The target is the molybdopterin synthase catalytic subunit of Oceanococcus atlanticus.

Target sequence: MEADMHLTHNAIALEPLLASTSNACGASLLFTGTVREHNEGRPVNGMRYTAHEPLAEKALAEICREAEQQFAVATCHIVHRLGELRLGDISVAIVVHSAHRAAAYEASRFAIEALKARVPIFKQEFYTDGDARYLDGQTLDAAL

Starting nanobody (VHH): EVQLVESGGGLVQAGGSLRLSCVASGIGADLVAVAWYRQPPGNERDWVATIFRGLKYYADSVKGRFTVSRDNAKNTLYLQMNSLEPEDTATYYCWDVRRQIWGQGTLVTVSS

A model of the two together, with the target as the first chain:
């Protein structure tokens, strides 16, 4: 499971992420980010995610390793979807498997915050009035 | 709209150096997340170097020989290439990560 890609152009499959636990784990925590219908009061009809794929893959792998080591969780996996997404589509999933729930919450929060701070993934919103804009200067961080 | 223009390519002997420039222009142009790629003759584009959030990243094949930098006042990205080898022969491209915009490229030929 650790050899899986952290970026995909396809819909994110949640079931394999949840199933990657082990008998040593008593807690699993899943975080998802989804495309919402509003941004700053404007109706949104879709989103496009772009990335520096080599660096994003490396950064996501590092974050997962750091989360596992720092919080002693068995597994931290991150998958981020790229390309054009519609309302309700899952853009990112983070799963943590651990012996106990406290470490899982800490690892998950660390992972999402590190992703936003370090990973070169960017988003462009499409509005229902037909306007399409990159959020230049608004989202230089991860697209969550 | 935003455009990227590379320059500084040319013919150089093995062991030599070149400095490439990439100027970003147009309304809203910036160098927030920009990278260098190269396309050797008959091959696909390969990642070379990126500057992101003030940090510099390099492909293994160029570490220690190439240095990426930028001058935000001039909206210019640089690639300093030292100890050039014939395998570095390629068209070098500047790429804006957010906008997915490529420059037109500048040819570097390294002779043996």
């Amino acid at each position: 499971m650790e050899a899986d890609m952290h970026l995909t152009h396809n819909a994110i499959a949640l079931e394999p992420l949840l199933a990657s636990t082990s008998n040593a784990c008593g807690a699993s925590l899943l975080f998802t980010g989804t495309v919402r219908e509003h941004n700053e009061g404007r109706p949104v009809n879709g989103m496009r995610y772009t990335a520096h794929e080599p660096l994003a893959e490396k950064a996501l792998a590092e974050i997962c390793r750091e989360a596992e080591q720092q919080f002693a969780v068995a597994t931290c996996h991150i998958v981020h979807r790229l390309g054009e997404l519609r309302l309700g589509d899952i853009s990112v999933a983070i799963v943590v498997h651990s012996a106990h729930r406290a470490a899982a919450y800490e690892a998950s929060r660390f992972a999402i915050e590190a992703l936003k701070a370090r990973v070169p993934i960017f988003k462009q919103e499409f509005y229902t009035d037909g306007d399409a804009r990159y959020l230049d200067g608004q989202t230089l961080d991860a697209a969550l | 709209e935003v455009q990227l223009v590379e320059s500084g390519g040319g013919l150089v002997q093995a062991g030599g150096s070149l400095r490439l420039s990439c100027v970003a222009s147009g309304i809203g142009a910036d160098l927030v997340a920009v990278a260098w790629y190269r396309q050797p003759p008959g091959n696909e584009r390969d990642w070379v170097a990126t500057i992101f959030r003030g940090l510099k990243y390099y492909a293994d094949s160029v570490k220690g020989r190439f240095t990426v930098s930028r001058d935000n006042a001039k909206n210019t990205l640089y690639l300093q290439m030292n100890s050039l080898e014939p395998e570095d022969t390629a068209t070098y491209y500047c790429w804006d990560v957010r906008r997915q915009i490529w420059g037109q490229g500048t040819l570097v030929t390294v002779s043996s």

The site spans helix, strand and loop residues around target Arg48–Lys58 and Leu115–Gln124. Numbering is sequential along each chain, not an antibody scheme. All structures and binding outcomes are computed, not measured. Each design mutates the incumbent, the best binder so far.

Binder Tyr57 rests against target Leu55, while its CDR2 neighbours Gly54 and Lys56 make no lasting contact. Do p.Gly54Thr, p.Lys56Ile and p.Tyr57Leu strengthen the binder's hold?

Prediction: No, binding gets much weaker. No reliable pose emerges to explain why.

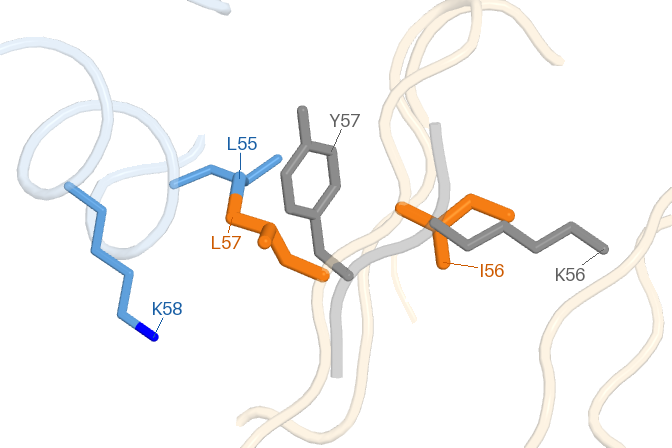
Mutations p.Tyr57Leu and p.Lys56Ile, old side chains gray and new orange, with target Leu55 and Lys58 in blue. Here and below, any dashes link polar atoms that lie close in one sampled model; only those that persist from model to model count as bonds in the text.

Binder Val32 (CDR1) lacks a steady partner. Arg98 (CDR3) salt-bridges target Asp136, touches Phe122 and makes backbone hydrogen bonds to Thr50 and Tyr134. Any binding benefit from p.Val32Ile with p.Arg98Ile?

Prediction: Yes, a benefit, and both are kept. Ile32 meets target Leu140; Ile98 contacts target Phe122 and Gln124, with a backbone bond to Arg48. Added nonpolar packing may outweigh the lost salt bridge.

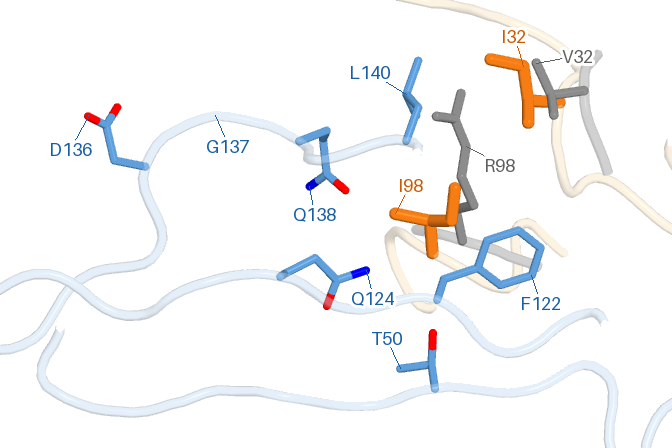
Mutations p.Arg98Ile and p.Val32Ile with target Phe122, Gln124, Asp136 and Leu140.

Binder Ile32 lies against target Leu140, which binder Asp30 grazes. Relative to the incumbent, is the p.Asp30Tyr, p.Ile32Asn design tighter or looser?

Prediction: Looser. The binder shifts, Tyr30 finds no steady partner, and Asn32 only brushes target Asp136 and Gly137. Losing hydrophobic contact probably contributes.

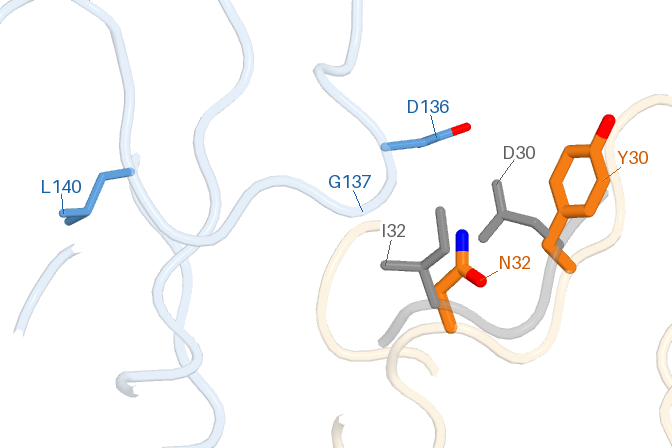
Mutations p.Ile32Asn and p.Asp30Tyr with target Asp136, Gly137 and Leu140.

In CDR2, Thr50 hydrogen-bonds to target His52, and Tyr57 touches target Leu55. Could you kindly tell me whether p.Thr50Asn and p.Tyr57Gln improve affinity?

Prediction: No, affinity drops. Both amides merely skim target Leu55, perhaps too polar to pack there. The pose moves: binder Tyr37 and Phe52 gain target His52, but Phe52 loses target Val119.

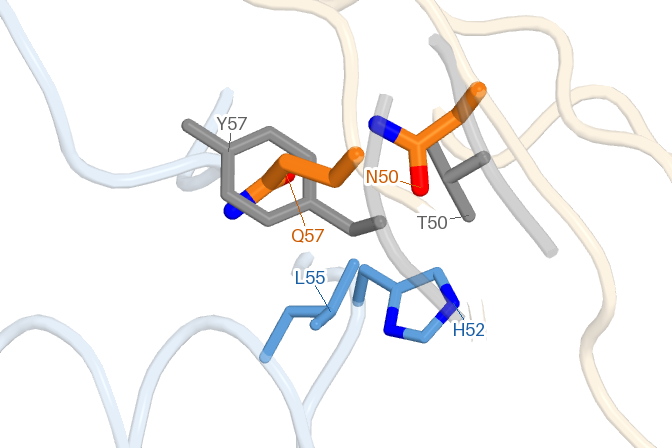
Mutations p.Thr50Asn and p.Tyr57Gln with target His52 and Leu55.

Binder Tyr57 contacts target Leu55, Ile98 target Phe122 and Gln124, and Arg99 target Gln138. Could p.Tyr57Glu, p.Ile98Leu and p.Arg99Phe cost some grip?

Prediction: Yes, the grip loosens greatly, leaving no dependable pose. A carboxylate beside target Leu55 is one possible cause.

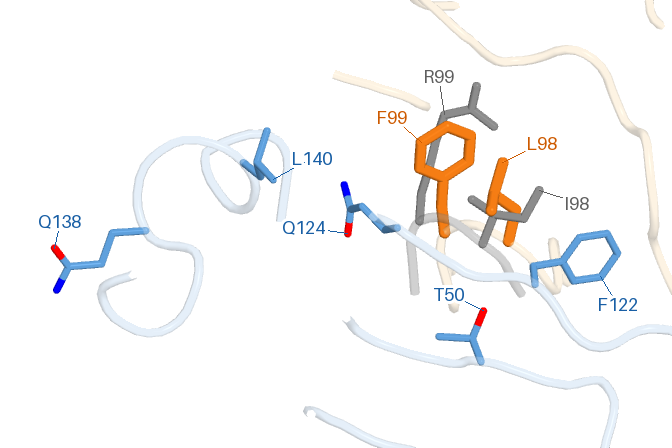
Mutations p.Ile98Leu and p.Arg99Phe with target Phe122, Gln124 and Gln138.

Binder Leu55 (CDR2) has no stable contact, while Ile98 leans on target Phe122 and Gln124. Do p.Leu55Tyr and p.Ile98Arg strengthen binding?

Prediction: No, binding gets much weaker, and the binder cannot be placed confidently. The starting design accommodates Arg98, so the reversion alone may not explain this.

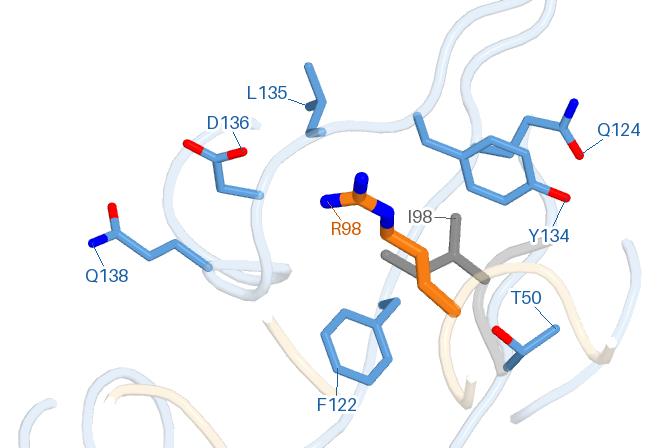
Mutation p.Ile98Arg with target Phe122, Gln124 and Asp136.

Binder Ala33 (CDR1) and Ile98 both touch target Phe122, and Arg99 meets target Gln138. Any benefit from p.Ala33Leu, p.Ile98Asn and p.Arg99Thr?

Prediction: None; they are a major liability. Leu33 reaches target His52, Pro120 and Phe122. Asn98 contacts target Phe122 and Tyr134 but loses the backbone bond, and Thr99 grazes that tyrosine. Crowding or a buried amide might cancel the extra contacts.

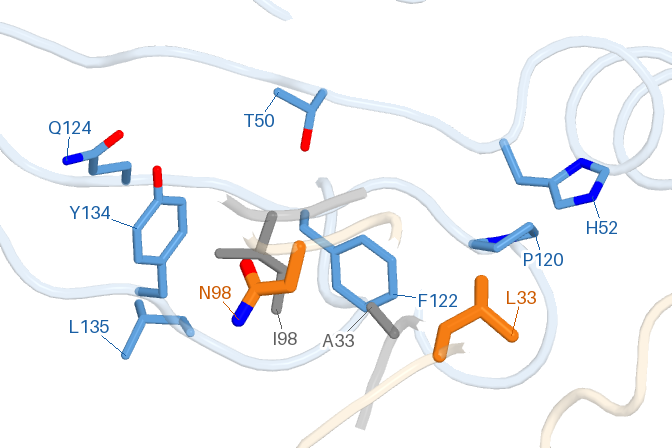
Mutations p.Ile98Asn and p.Ala33Leu with target His52, Pro120, Phe122 and Tyr134.

Binder Ala35 (CDR1) brushes target His52, binder Thr50 bonds to it, and Tyr57 touches target Leu55. Is the p.Ala35Arg, p.Thr50Glu, p.Tyr57Glu design tighter or looser than the incumbent?

Prediction: Far looser, with no trustworthy pose. Burying new charges against this histidine and leucine is plausibly costly.

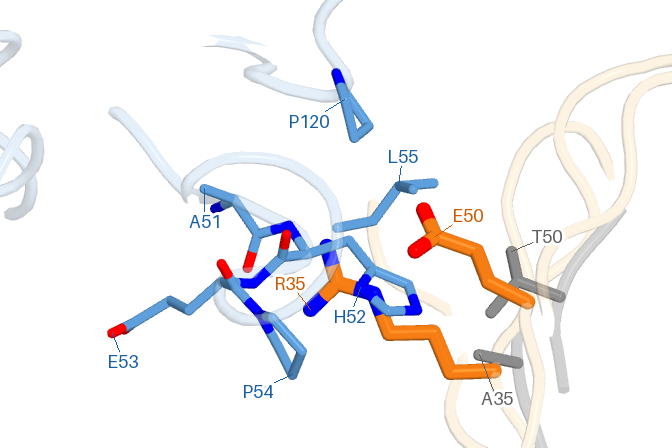
Mutations p.Ala35Arg and p.Thr50Glu, overlaid on the earlier pose, with target His52 and Leu55.

Binder Arg53 (CDR2) hydrogen-bonds to target Ala117's backbone; Tyr57 and Arg99 touch target Leu55 and Gln138, respectively. Would you please tell me whether p.Arg53Lys, p.Tyr57Arg and p.Arg99Lys improve affinity?

Prediction: Yes, affinity improves greatly, and all three are kept. Lys53 bonds to the target backbone at Lys116 and Val119 and touches Phe122. Arg57 retains target Leu55; Lys99 has no steady partner. Binder Leu55 gains target Arg118, Tyr37 bonds to target His52, and Ile98 makes a backbone bond to target Thr50. Lysine may suit carbonyls exposed at the helix end, though its effect is not isolated.

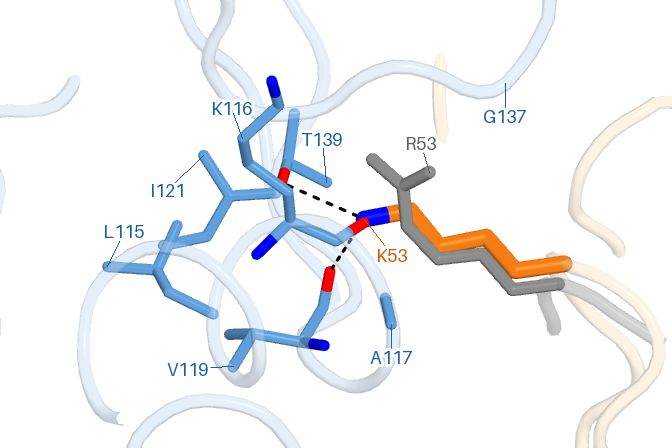
Mutation p.Arg53Lys, the old binder overlaid on the new pose, with target Lys116, Ala117 and Val119.

Binder Ile32 now grazes target Gly137, while Phe52 (CDR2) covers target Arg118, Val119 and Pro120. Could p.Ile32Pro and p.Phe52Leu cost some grip?

Prediction: Yes, the grip loosens sharply, without a credible pose. Proline may distort CDR1, and leucine may not replace the ring's broad surface.

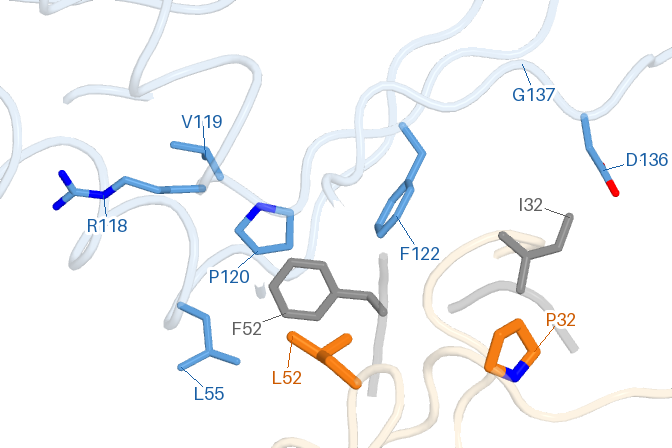
Mutations p.Phe52Leu and p.Ile32Pro with target Arg118, Val119, Pro120 and Gly137.

Binder Phe52 covers that same stretch, and Val97 (CDR3) nestles among target Ala51, His52 and Phe122. Do p.Phe52Met and p.Val97Thr strengthen the hold?

Prediction: No, binding gets much weaker, and placement becomes uncertain. Losing the ring, or adding a hydroxyl at a packed position, could be responsible.

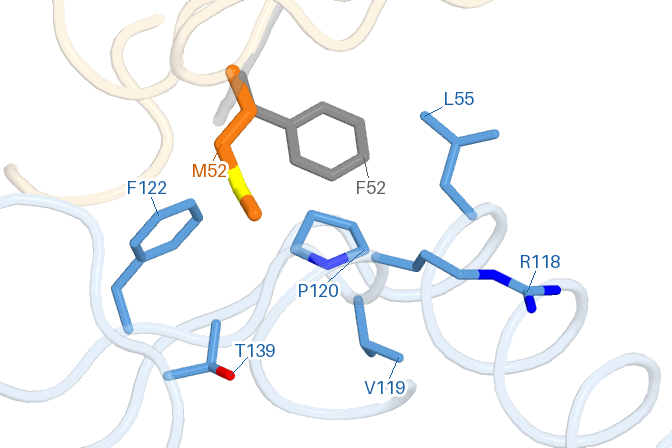
Mutation p.Phe52Met, overlaid on the earlier pose, with target Arg118, Val119 and Pro120.

In CDR3, Trp95 touches target His52 and Ile98 touches target Phe122. Any benefit from p.Trp95Gln with p.Ile98Thr?

Prediction: None; they are a serious liability. Thr98 preserves its predecessor's contacts, but Gln95 disengages, the pose shifts, and binder Tyr37 and Lys53 lose their hydrogen bonds. Tryptophan's bulk may help seat the binder.

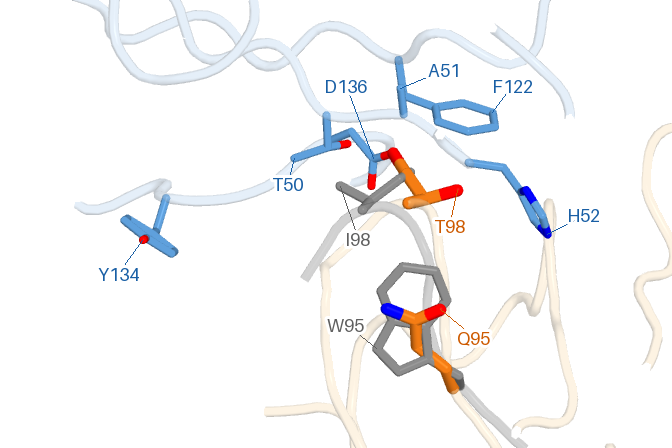
Mutations p.Ile98Thr and p.Trp95Gln with target Thr50, His52 and Phe122.

Binder Val97 and Ile98 both contact target Phe122 and make backbone bonds to target Thr50. Relative to the incumbent, is the p.Val97Tyr, p.Ile98Leu design tighter or looser?

Prediction: Much looser, with no convincing pose. Tyrosine may be too large for valine's niche.

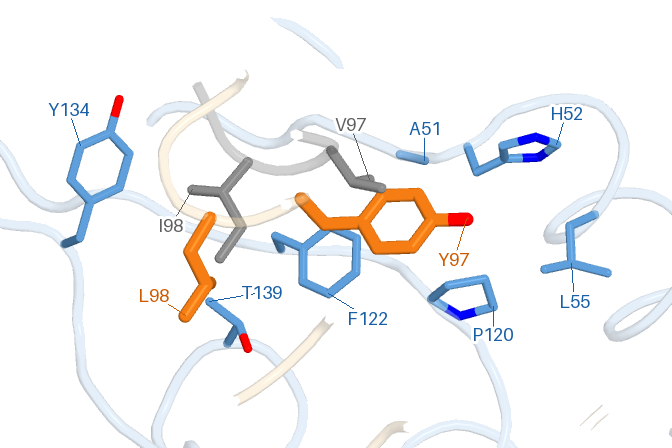
Mutations p.Val97Tyr and p.Ile98Leu with target Ala51, His52 and Phe122.

Binder Lys53 bonds to the target backbone at Lys116 and Val119; binder Leu55 touches target Arg118. May I ask whether p.Lys53Arg and p.Leu55Tyr improve affinity?

Prediction: No, affinity drops steeply. Tyr55 retains target Arg118, but Arg53 bonds to the target backbone at Val119 and Ile121, and binder Gln100 loses a bond to target Ala51. Arginine's broader tip may fit less well, though tyrosine could share the blame.

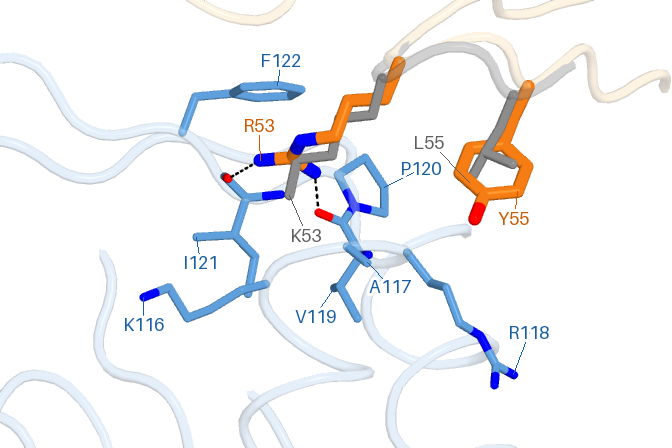
Mutations p.Lys53Arg and p.Leu55Tyr with target Lys116, Arg118, Val119 and Ile121.

Binder Thr50 bonds to target His52 and touches target Leu55; Val97 sits among target Ala51, His52 and Phe122. Could p.Thr50Ala and p.Val97Ile cost some grip?

Prediction: No, the grip tightens, and both are kept. Ile97 retains valine's contacts, while Ala50 only brushes threonine's partners. Target His52 loses hydrogen bonds from binder positions 37, 47 and 50, but framework Trp47 gains target Pro54. Fuller nonpolar packing may compensate.

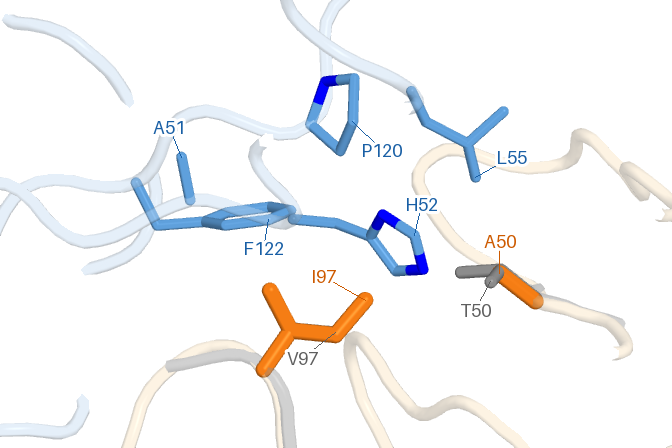
Mutations p.Val97Ile and p.Thr50Ala with target Ala51, His52, Leu55 and Phe122.

Binder Lys53 bonds to target Lys116 and Val119, while Ile98 lies against target Phe122 and Gln124. Do p.Lys53Asn and p.Ile98Gln strengthen binding?

Prediction: No, binding gets weaker. Asn53 bonds to target Ala117's backbone instead. Gln98 adds bonds to target Tyr134 and Lys123, apparently too little to replace lysine's reach and isoleucine's hydrophobicity.

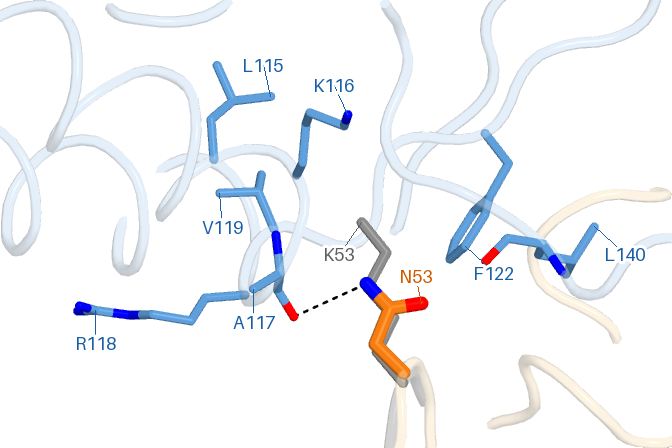
Mutation p.Lys53Asn with target Lys116, Ala117 and Val119.

The best design overall is: EVQLVESGGGLVQAGGSLRLSCVASGIGADLIAVAWYRQPPGNERDWVAAIFKGLKRYADSVKGRFTVSRDNAKNTLYLQMNSLEPEDTATYYCWDIIKQIWGQGTLVTVSS

It carries p.Val32Ile, p.Thr50Ala, p.Arg53Lys, p.Tyr57Arg, p.Val97Ile, p.Arg98Ile and p.Arg99Lys, and is predicted to bind far better than the start, with a confidently modelled interface.

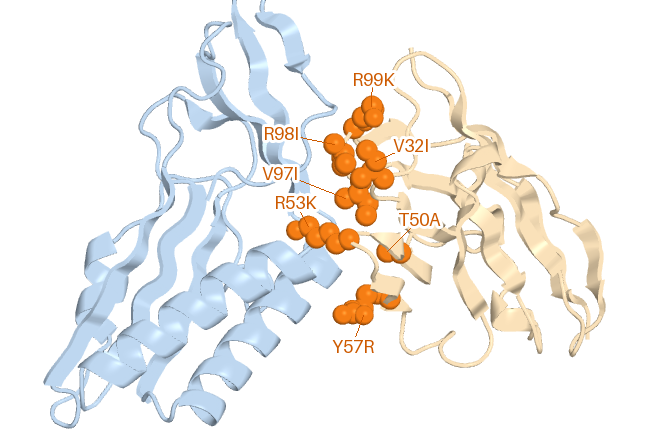
The final complex, target pale blue and binder pale orange, with changed side chains as orange spheres.

What does this target want from a binder? The predictions favor nonpolar packing around target His52 and Phe122: small Ala33, aromatic Trp47 and Trp95, and branched Ile97 and Ile98, which also make backbone bonds to target Thr50. In CDR2, they favor small Ala50, aromatic Phe52 on target Pro120, Lys53 reaching the target backbone, Leu55 against target Arg118, and long Arg57 against target Leu55.

They disfavor designs with glutamate at binder position 57, tyrosine at 55 or 97, polar replacements for Ile98, or no ring at 52 or 95. Because mutations always come in groups here, each single-position preference remains an inference.